The target is acylphosphatase, a small enzyme that hydrolyzes acyl phosphates.

Target sequence: MNKRIEAIIHGRVQGVAFRYYTDKQARLLGLCGWVANRPDGTVRVVAEGPEPNLRKFAEWLHQGPPAARVDFVDLNWLDATGEFRDFTIRG

Starting antibody Fv: VH: QVQLVQSGAEVKKPGASVKVSCKASGYNFIENIMNWVRQAPGQGLEWMGDIALIDDDIQYDKKFQGRVTMTRDTSISTAYMELSRLRSDDTAVYYCARAPLFTKPRHGMDVWGQGTTVTVSS VL: DIQMTQSPSFLSASVGDRVTITCRASQGISNDPAWYQQKPEKAPKRLIYAADKLSSGVPSRFSGSGSGTEFTLTISSLQPEDFATYYCQQVYGKHFTFGQGTKLEIK

Structure prediction before any mutation:
């Protein structure tokens, strides 16, 4: 059954290719959604797909790319909306 | 040899812009984070911002937000820093310096360009 | 932002001396500080990374130590080529910051 996560990632998470690696991880796990940098220095991620794959993805978000320091992930689980066809990098 | 070679010295008037280039050789350009650091005469080092070269993931120090633009051209392994609306207190040596993207923990900047002197005078 | 405060700002020493430079962070940071040497009209050169790891090609008389908020650079036996300005840098926070520098001169 498809689920949805919405995450806000805090720490030293911009300038470290977070969006690039998030996109790669989401595509590897067959997830749809998007990732974006926020003006406050956080990264926002929305992803939908099979719950087991979303769990692996969430575990990765807590680690982040090698150059990142992830301090906190504000993560919420929701029912999937089915609105996405691919995974994209937004602003 | 791993090398960063910067563009030559610039003399500018207040209100102008300057664009400094930083050409990399001897390593995989996109596997790095390029930092820009400046040093005013007789002063210490001041970090301006960085860019992850693989995806243009940029952050600027708030002091320069709105005046600085960091870009890159991967086809020629070159990073750029442009500073606009120059003031006399922007007179400094500007350095590019790289940090590897894939290493943990962060290691600071292991390769530095030779510096580009920018003089802003009326 | 995380401030890095070096002490001393100026140090006079003789060849052969043991020299210690201290850098204090305004908040706890991991073992991430780097140390740089800069000679006049030259780019900085990284000596130490990750608080205590020696960069390639750097002589073993240089060492780093510390954790939390206090970090040191030590030169065990000062050589003529070591007279320079030294900077610490934190790479823990969102914005990197340097200490103000320590100028090391011949006594």
């Amino acid at each position: 059954m498809n689920k949805r996560i919405e995450a806000i990632i805090h720490g030293r998470v911009q300038g470290v290719a977070f969006r690039y690696y998030t996109d790669k991880q989401a595509r590897l796990l067959g997830l749809c959604g998007w990732v974006a940098n926020r003006p406050d220095g956080t990264v926002r991620v929305v992803a939908e797909g099979p719950e087991p794959n979303l769990r692996k993805f969430a575990e990765w978000l807590h680690q982040g790319p090698p150059a990142a320091r992830v301090d906190f992930v504000d993560l919420n689980w929701l029912d999937a909306t089915g609105e996405f066809r691919d995974f994209t990098i937004r602003g | 040899q791993v090398q960063l070679v910067q563009s030559g010295a610039e003399v500018k008037k207040p209100g102008a812009s300057v664009k400094v280039s930083c050409k990399a050789s001897g390593y995989n350009f996109i596997e790095n984070i390029m930092n820009w650091v400046r040093q005013a005469p007789g002063q210490g080092l001041e970090w301006m911002g960085d860019i992850a070269l693989i995806d243009d993931d940029i952050q600027y120090d708030k002091k320069f937000q709105g005046r600085v633009t960091m870009t890159r051209d991967t086809s020629i392994s070159t990073a750029y820093m442009e500073l606009s609306r120059l003031r006399s207190d922007d007179t400094a040596v500007y350095y590019c310096a790289r940090a590897p993207l894939f290493t943990k923990p962060r290691h600071g900047m292991d390769v530095w360009g030779q510096g580009t002197t920018v003089t802003v005078s009326s | 932002d995380i401030q890095m405060t070096q002490s001393p700002s100026f140090l006079s020493a003789s060849v052969g001396d043991r020299v210690t430079i201290t850098c204090r962070a305004s908040q706890g940071i991991s073992n991430d500080p780097a140390w740089y040497q800069q000679k006049p009209e030259k780019a900085p050169k990284r000596l130490i990374y990750a608080a205590d790891k020696l960069s390639s090609g750097v002589p073993s008389r240089f060492s780093g130590s510390g954790s939390g908020t206090e970090f040191t650079l030590t030169i065990s036996s000062l050589q003529p080529e070591d007279f320079a300005t030294y900077y610490c840098q934190q790479v823990y926070g969102k914005h990197f910051t340097f200490g103000q520098g320590t100028k090391l001169e011949i006594k």

The site comprises the G11–A17 segment, helical residues F18–Y21, nearby N37, D40 and G41, and the P65–R69 stretch. Antibody residues are marked VH or VL and numbered sequentially along each chain; unmarked residues are the target's. All structures and binding effects here are computed estimates, untested by experiment.

Each variant is compared with the parent sequence, the best design so far.

## Variant 1: VH A52D and VL Y92F

VH A52D with VL Y92F is predicted to leave the antibody about as potent a binder as the parent sequence. In CDR-H2, the alanine rests against A17. Aspartate adds hydrogen bonds to the V16 and A17 backbone, but VH D57 loses those same bonds, suggesting a trade. VH D55 also gains a salt bridge with R19. VL F92 keeps the tyrosine's contacts with R69, which evidently need no hydroxyl. Neither substitution is kept.

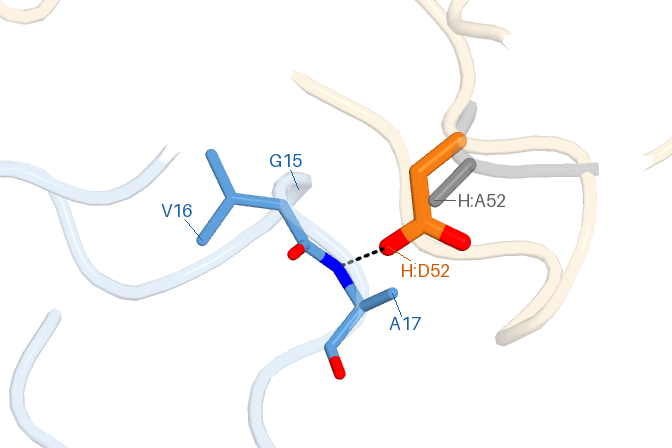
VH A52D beside G15, V16 and A17, with the old side chain gray, the new one orange and target residues blue. The close-ups each come from a single predicted structure, whose polar contacts are dashed; the description keeps to bonds found in a majority of the models.

## Variant 2: VH F102L

VH F102L is modeled as an affinity-enhancing change and is carried forward. The CDR-H3 phenylalanine lies against Y21, whereas leucine only grazes Y21 and P66. A smaller hydrophobic residue may fit more comfortably, though the contacts alone do not explain the gain.

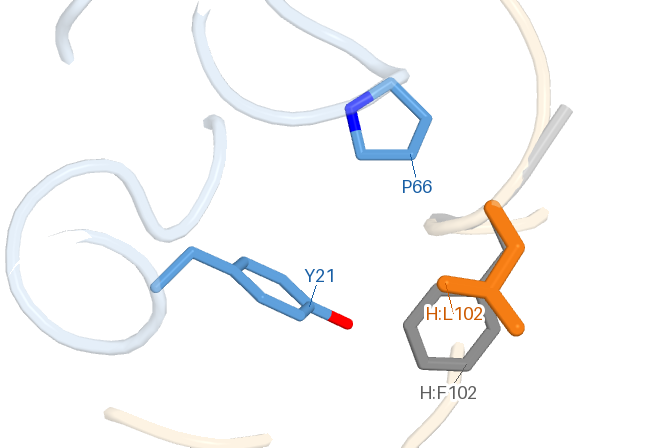
VH F102L with target residues Y21 and P66.

## Variant 3: VH E31D

With VH E31D, the predicted interaction benefits, and the substitution is kept. Neither acid makes lasting target contact from this CDR-H1 position. VH D57 gains a hydrogen bond to the F18 backbone, so the shorter side chain may act indirectly.

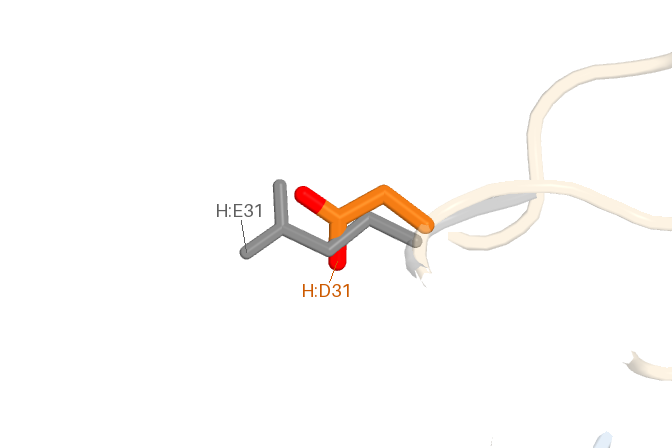
VH E31D, with no target residue near enough to show.

## Variant 4: VH D50Y/P105Q

There is reason to expect that VH D50Y/P105Q makes binding much weaker. Tyrosine presses on G15, which aspartate only brushed, while VH position 105 stays off the target. The antibody shifts and gains some contacts, but VH A52 and VH D55 lose their packing against A17. Added bulk near G15 could be responsible, although the two substitutions cannot be separated. Both are dropped.

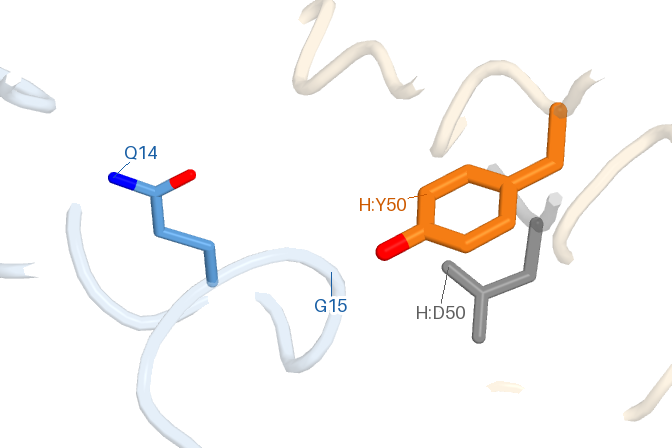
VH D50Y with target residues Q14 and G15.

## Variant 5: VH I58T/T103S

Predicted binding with VH I58T/T103S improves, and both join the parent sequence. At VH position 58, threonine retains a light touch on Q14 and adds one on G15. At VH position 103, serine skims P66 and A67 as before. Hydrogen bonds to the F18 and Y20 backbone disappear elsewhere, so the contacts offer no clear explanation.

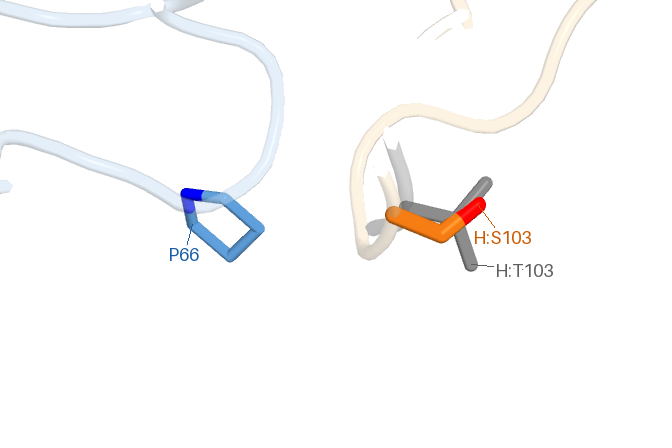
VH T103S with target residue P66.

## Variant 6: VL Y92K

When VL Y92K is introduced, the modeled complex is about as tight as before. This CDR-L3 position keeps its backbone hydrogen bond with R69 but stops packing against it. New contacts from VH I33 and VH A52 to V16 may compensate. The parent sequence stays unchanged.

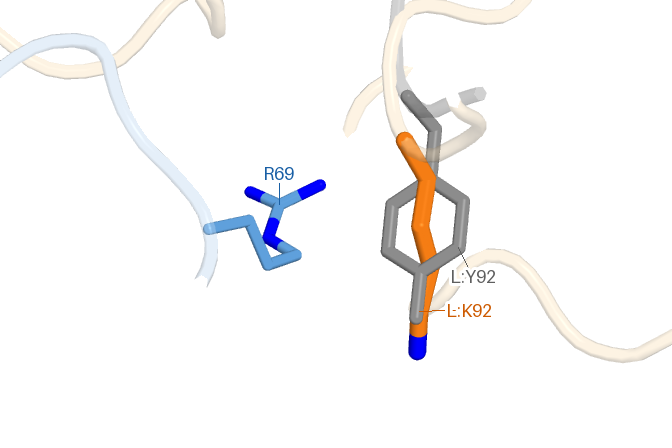
VL Y92K with target residue R69.

## Variant 7: VH H107S and VL Y92K

VH H107S with VL Y92K is predicted to render the antibody a more potent binder, and both are kept. Lysine now preserves the tyrosine's packing on R69 as well as the backbone bond, and VH I33 and VH A52 again reach V16. Neither histidine nor serine at VH position 107 steadily contacts the target. Since VL Y92K alone is neutral, the serine probably helps, by itself or with the lysine, perhaps through the shape of CDR-H3.

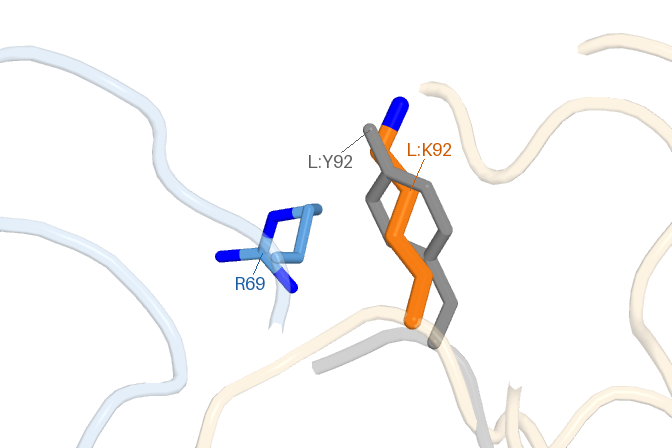
VL Y92K and target residue R69 in the paired variant.

## Variant 8: VH K104R

VH K104R is computed to be a strongly affinity-reducing change and is discarded. Lysine donates hydrogen bonds to the backbone of P66 and A68. Arginine instead bonds to the G64 backbone and leans on P66. Both are positive, so the compact ammonium group seems to suit this loop's carbonyls better than a broad guanidinium.

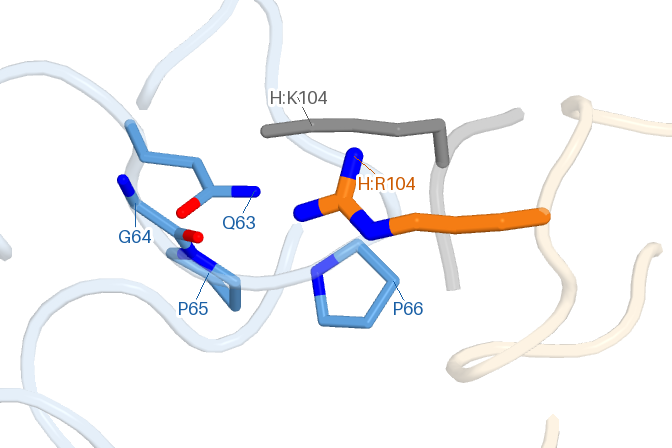
VH K104R near Q63, G64, P65 and P66, with the old antibody overlaid on the new pose.

## Variant 9: VL S55Q

The modeled interaction suffers with VL S55Q, which is not kept. Neither residue engages the target from this CDR-L2 position. However, VH K104 loses its bond to P66, suggesting that the larger side chain disturbs CDR-H3 indirectly.

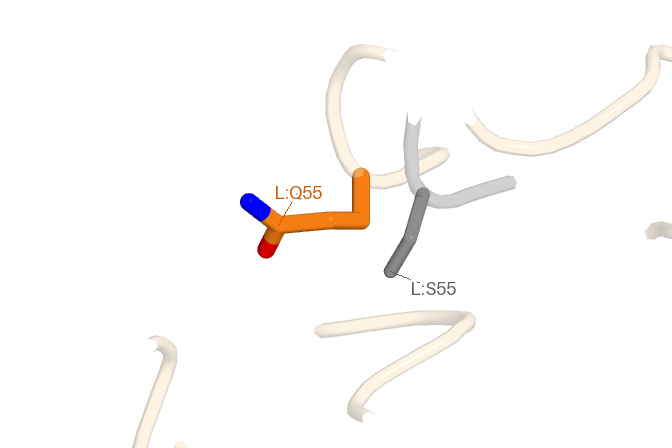
VL S55Q, with no target residue within drawing range.

## Variant 10: VH P105I

VH P105I is expected to make binding weaker, so proline stays. Proline lightly touches R12 and A67, whereas isoleucine makes no stable contact. VH K104 loses both backbone bonds, although VH R106 picks up one to A68. Proline's rigid ring may help aim the neighboring lysine.

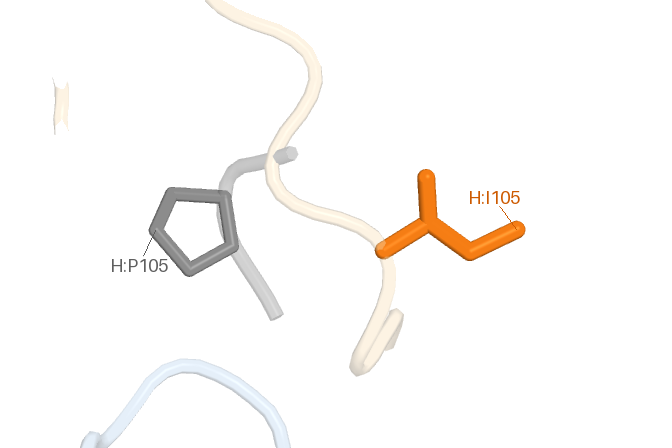
VH P105I, with the old antibody overlaid on the new pose and no target residue close enough to show.

## Variant 11: VH I33D

Predicted binding with VH I33D worsens sharply, and the variant is set aside. Isoleucine provides a hydrophobic partner for V16. With aspartate, the complex cannot be modeled reliably, so its contacts are unknown. Burying a charge against valine is a plausible cost.

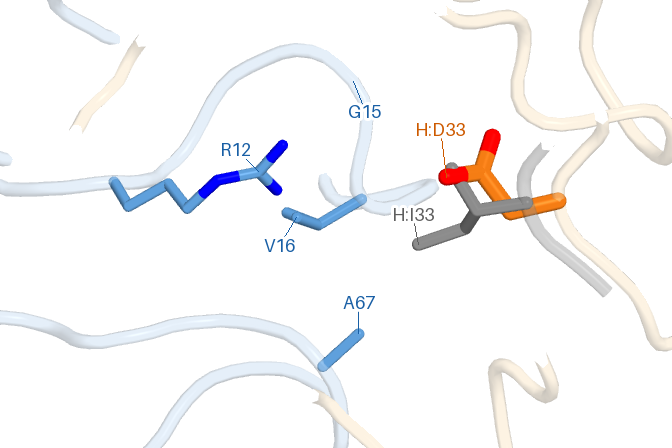
VH I33D with target residues R12, G15, V16 and A67.

## Variant 12: VH P100N/K104R

When VH P100N/K104R is introduced, the computed complex is weaker, and neither substitution is retained. Asparagine grazes A67 much as proline does. Arginine replaces the lysine's two hydrogen bonds with faint contacts along P66–A68, consistent with the loss seen for VH K104R alone.

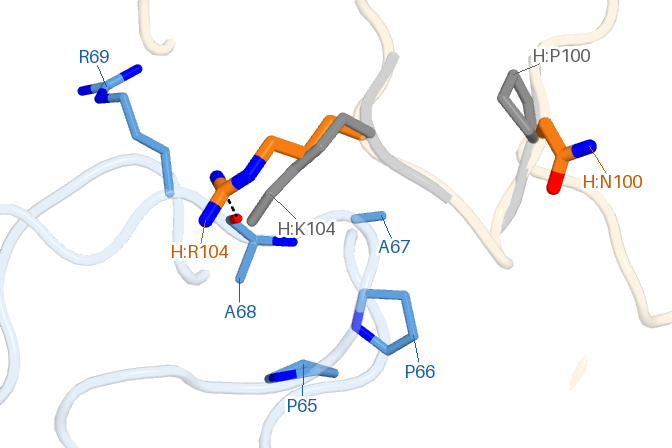
VH P100N/K104R with target residues P65 through R69.

## Variant 13: VH L102I

VH L102I is predicted to render the antibody far less potent at binding, so leucine remains. Both isomers touch Y21 and P66 only lightly, but with isoleucine the bond from VH K104 to P66 disappears. Branching closer to the backbone may alter how CDR-H3 sits.

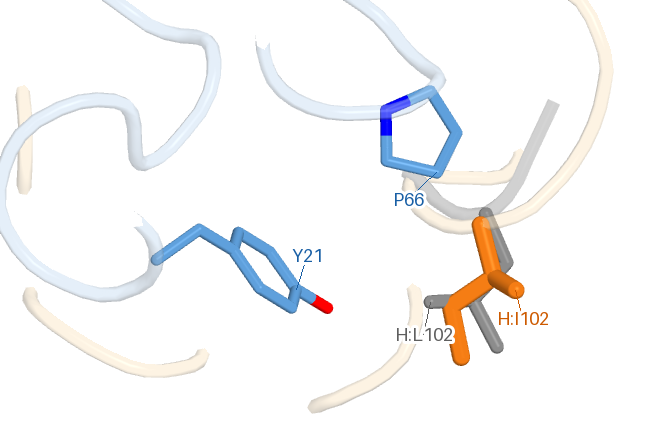
VH L102I with target residues Y21 and P66.

## Variant 14: VH L102I and VL K92S

VH L102I with VL K92S is modeled as strongly affinity-reducing and is dropped. Isoleucine now sits against Y21, but VH K104 loses both backbone bonds. Serine keeps the backbone bond with R69 while giving up the lysine's packing. Because VH L102I is already costly alone, the serine's share is unclear.

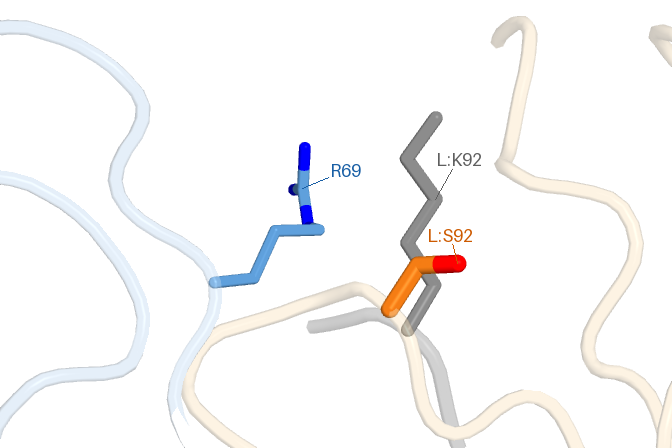
VL K92S with target residue R69.

## Variant 15: VH K104R and VL K94Q

With VH K104R and VL K94Q, the predicted interaction suffers, and the parent sequence stands. Arginine again forfeits the bonds to P66 and A68. Glutamine exchanges the VL lysine's packing on G11 for glancing contacts with G11, R12 and G41. The arginine could account for the loss, leaving the glutamine's effect uncertain.

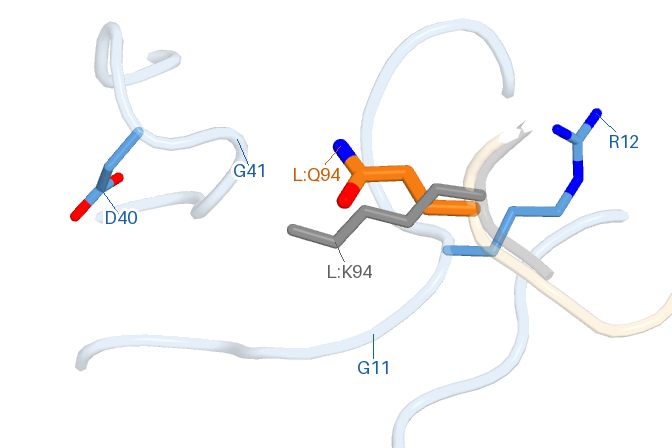
VL K94Q with target residues G11, R12, D40 and G41.

## Variant 16: VH A52M/L102A

There is reason to expect that VH A52M/L102A makes binding much weaker, and it is not adopted. In the parent sequence, VH A52 fits against V16 and A17, and VH L102 skims Y21 and P66. The variant yields no dependable binding geometry. Methionine may crowd the target loop, or alanine may leave CDR-H3 poorly supported.

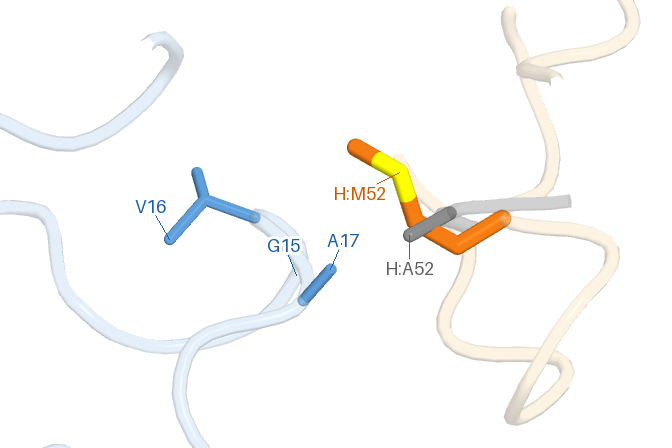
VH A52M with target residues G15, V16 and A17.

## The resulting design

Variant 7 is the best overall, with far better predicted binding than the starting antibody. It carries VH E31D/I58T/F102L/T103S/H107S and VL Y92K.

Final sequence: VH: QVQLVQSGAEVKKPGASVKVSCKASGYNFIDNIMNWVRQAPGQGLEWMGDIALIDDDTQYDKKFQGRVTMTRDTSISTAYMELSRLRSDDTAVYYCARAPLLSKPRSGMDVWGQGTTVTVSS VL: DIQMTQSPSFLSASVGDRVTITCRASQGISNDPAWYQQKPEKAPKRLIYAADKLSSGVPSRFSGSGSGTEFTLTISSLQPEDFATYYCQQVKGKHFTFGQGTKLEIK

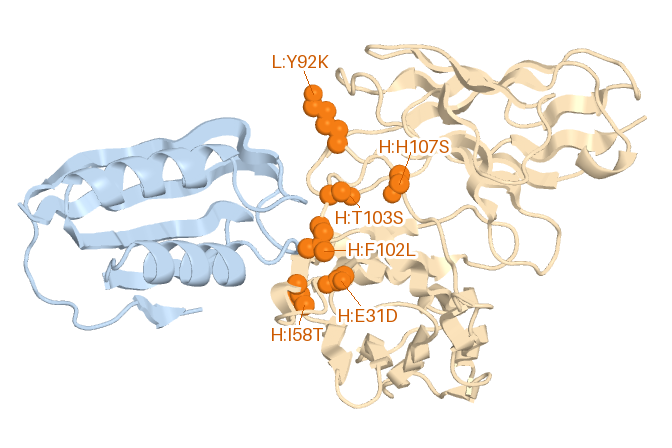
The final complex, with the target pale blue, the antibody pale orange and substituted side chains as orange spheres.

## What the predictions favor

The predictions favor two polar anchors on the target's backbone. Aspartate at VH 57 bonds to G15–A17 and also engages R19 and N37, while lysine at VH 104 bonds to P66 and A68.

Around these, the models favor hydrophobic VH I33 and VH L101 against V16, and small VH A52 against V16 and A17. VH I54 and VH D55 cover Y20, VH Q59 meets Q14, and VL K94 and VL F96 rest on G11 and R12, respectively. VL 92 keeps its backbone bond with R69 across several side chains. Within CDR-H3, leucine at VH 102 and proline at VH 105 are preferred despite little direct contact.

The predictions argue against a negative charge at VH 33, isoleucine at VH 102, arginine at VH 104 and glutamine at VL 55. Bulk at VH 50 or VH 52 is also suspect, though tested only in pairs. Even conservative or distant substitutions deserve caution if they loosen the hold of VH K104 on the target's backbone.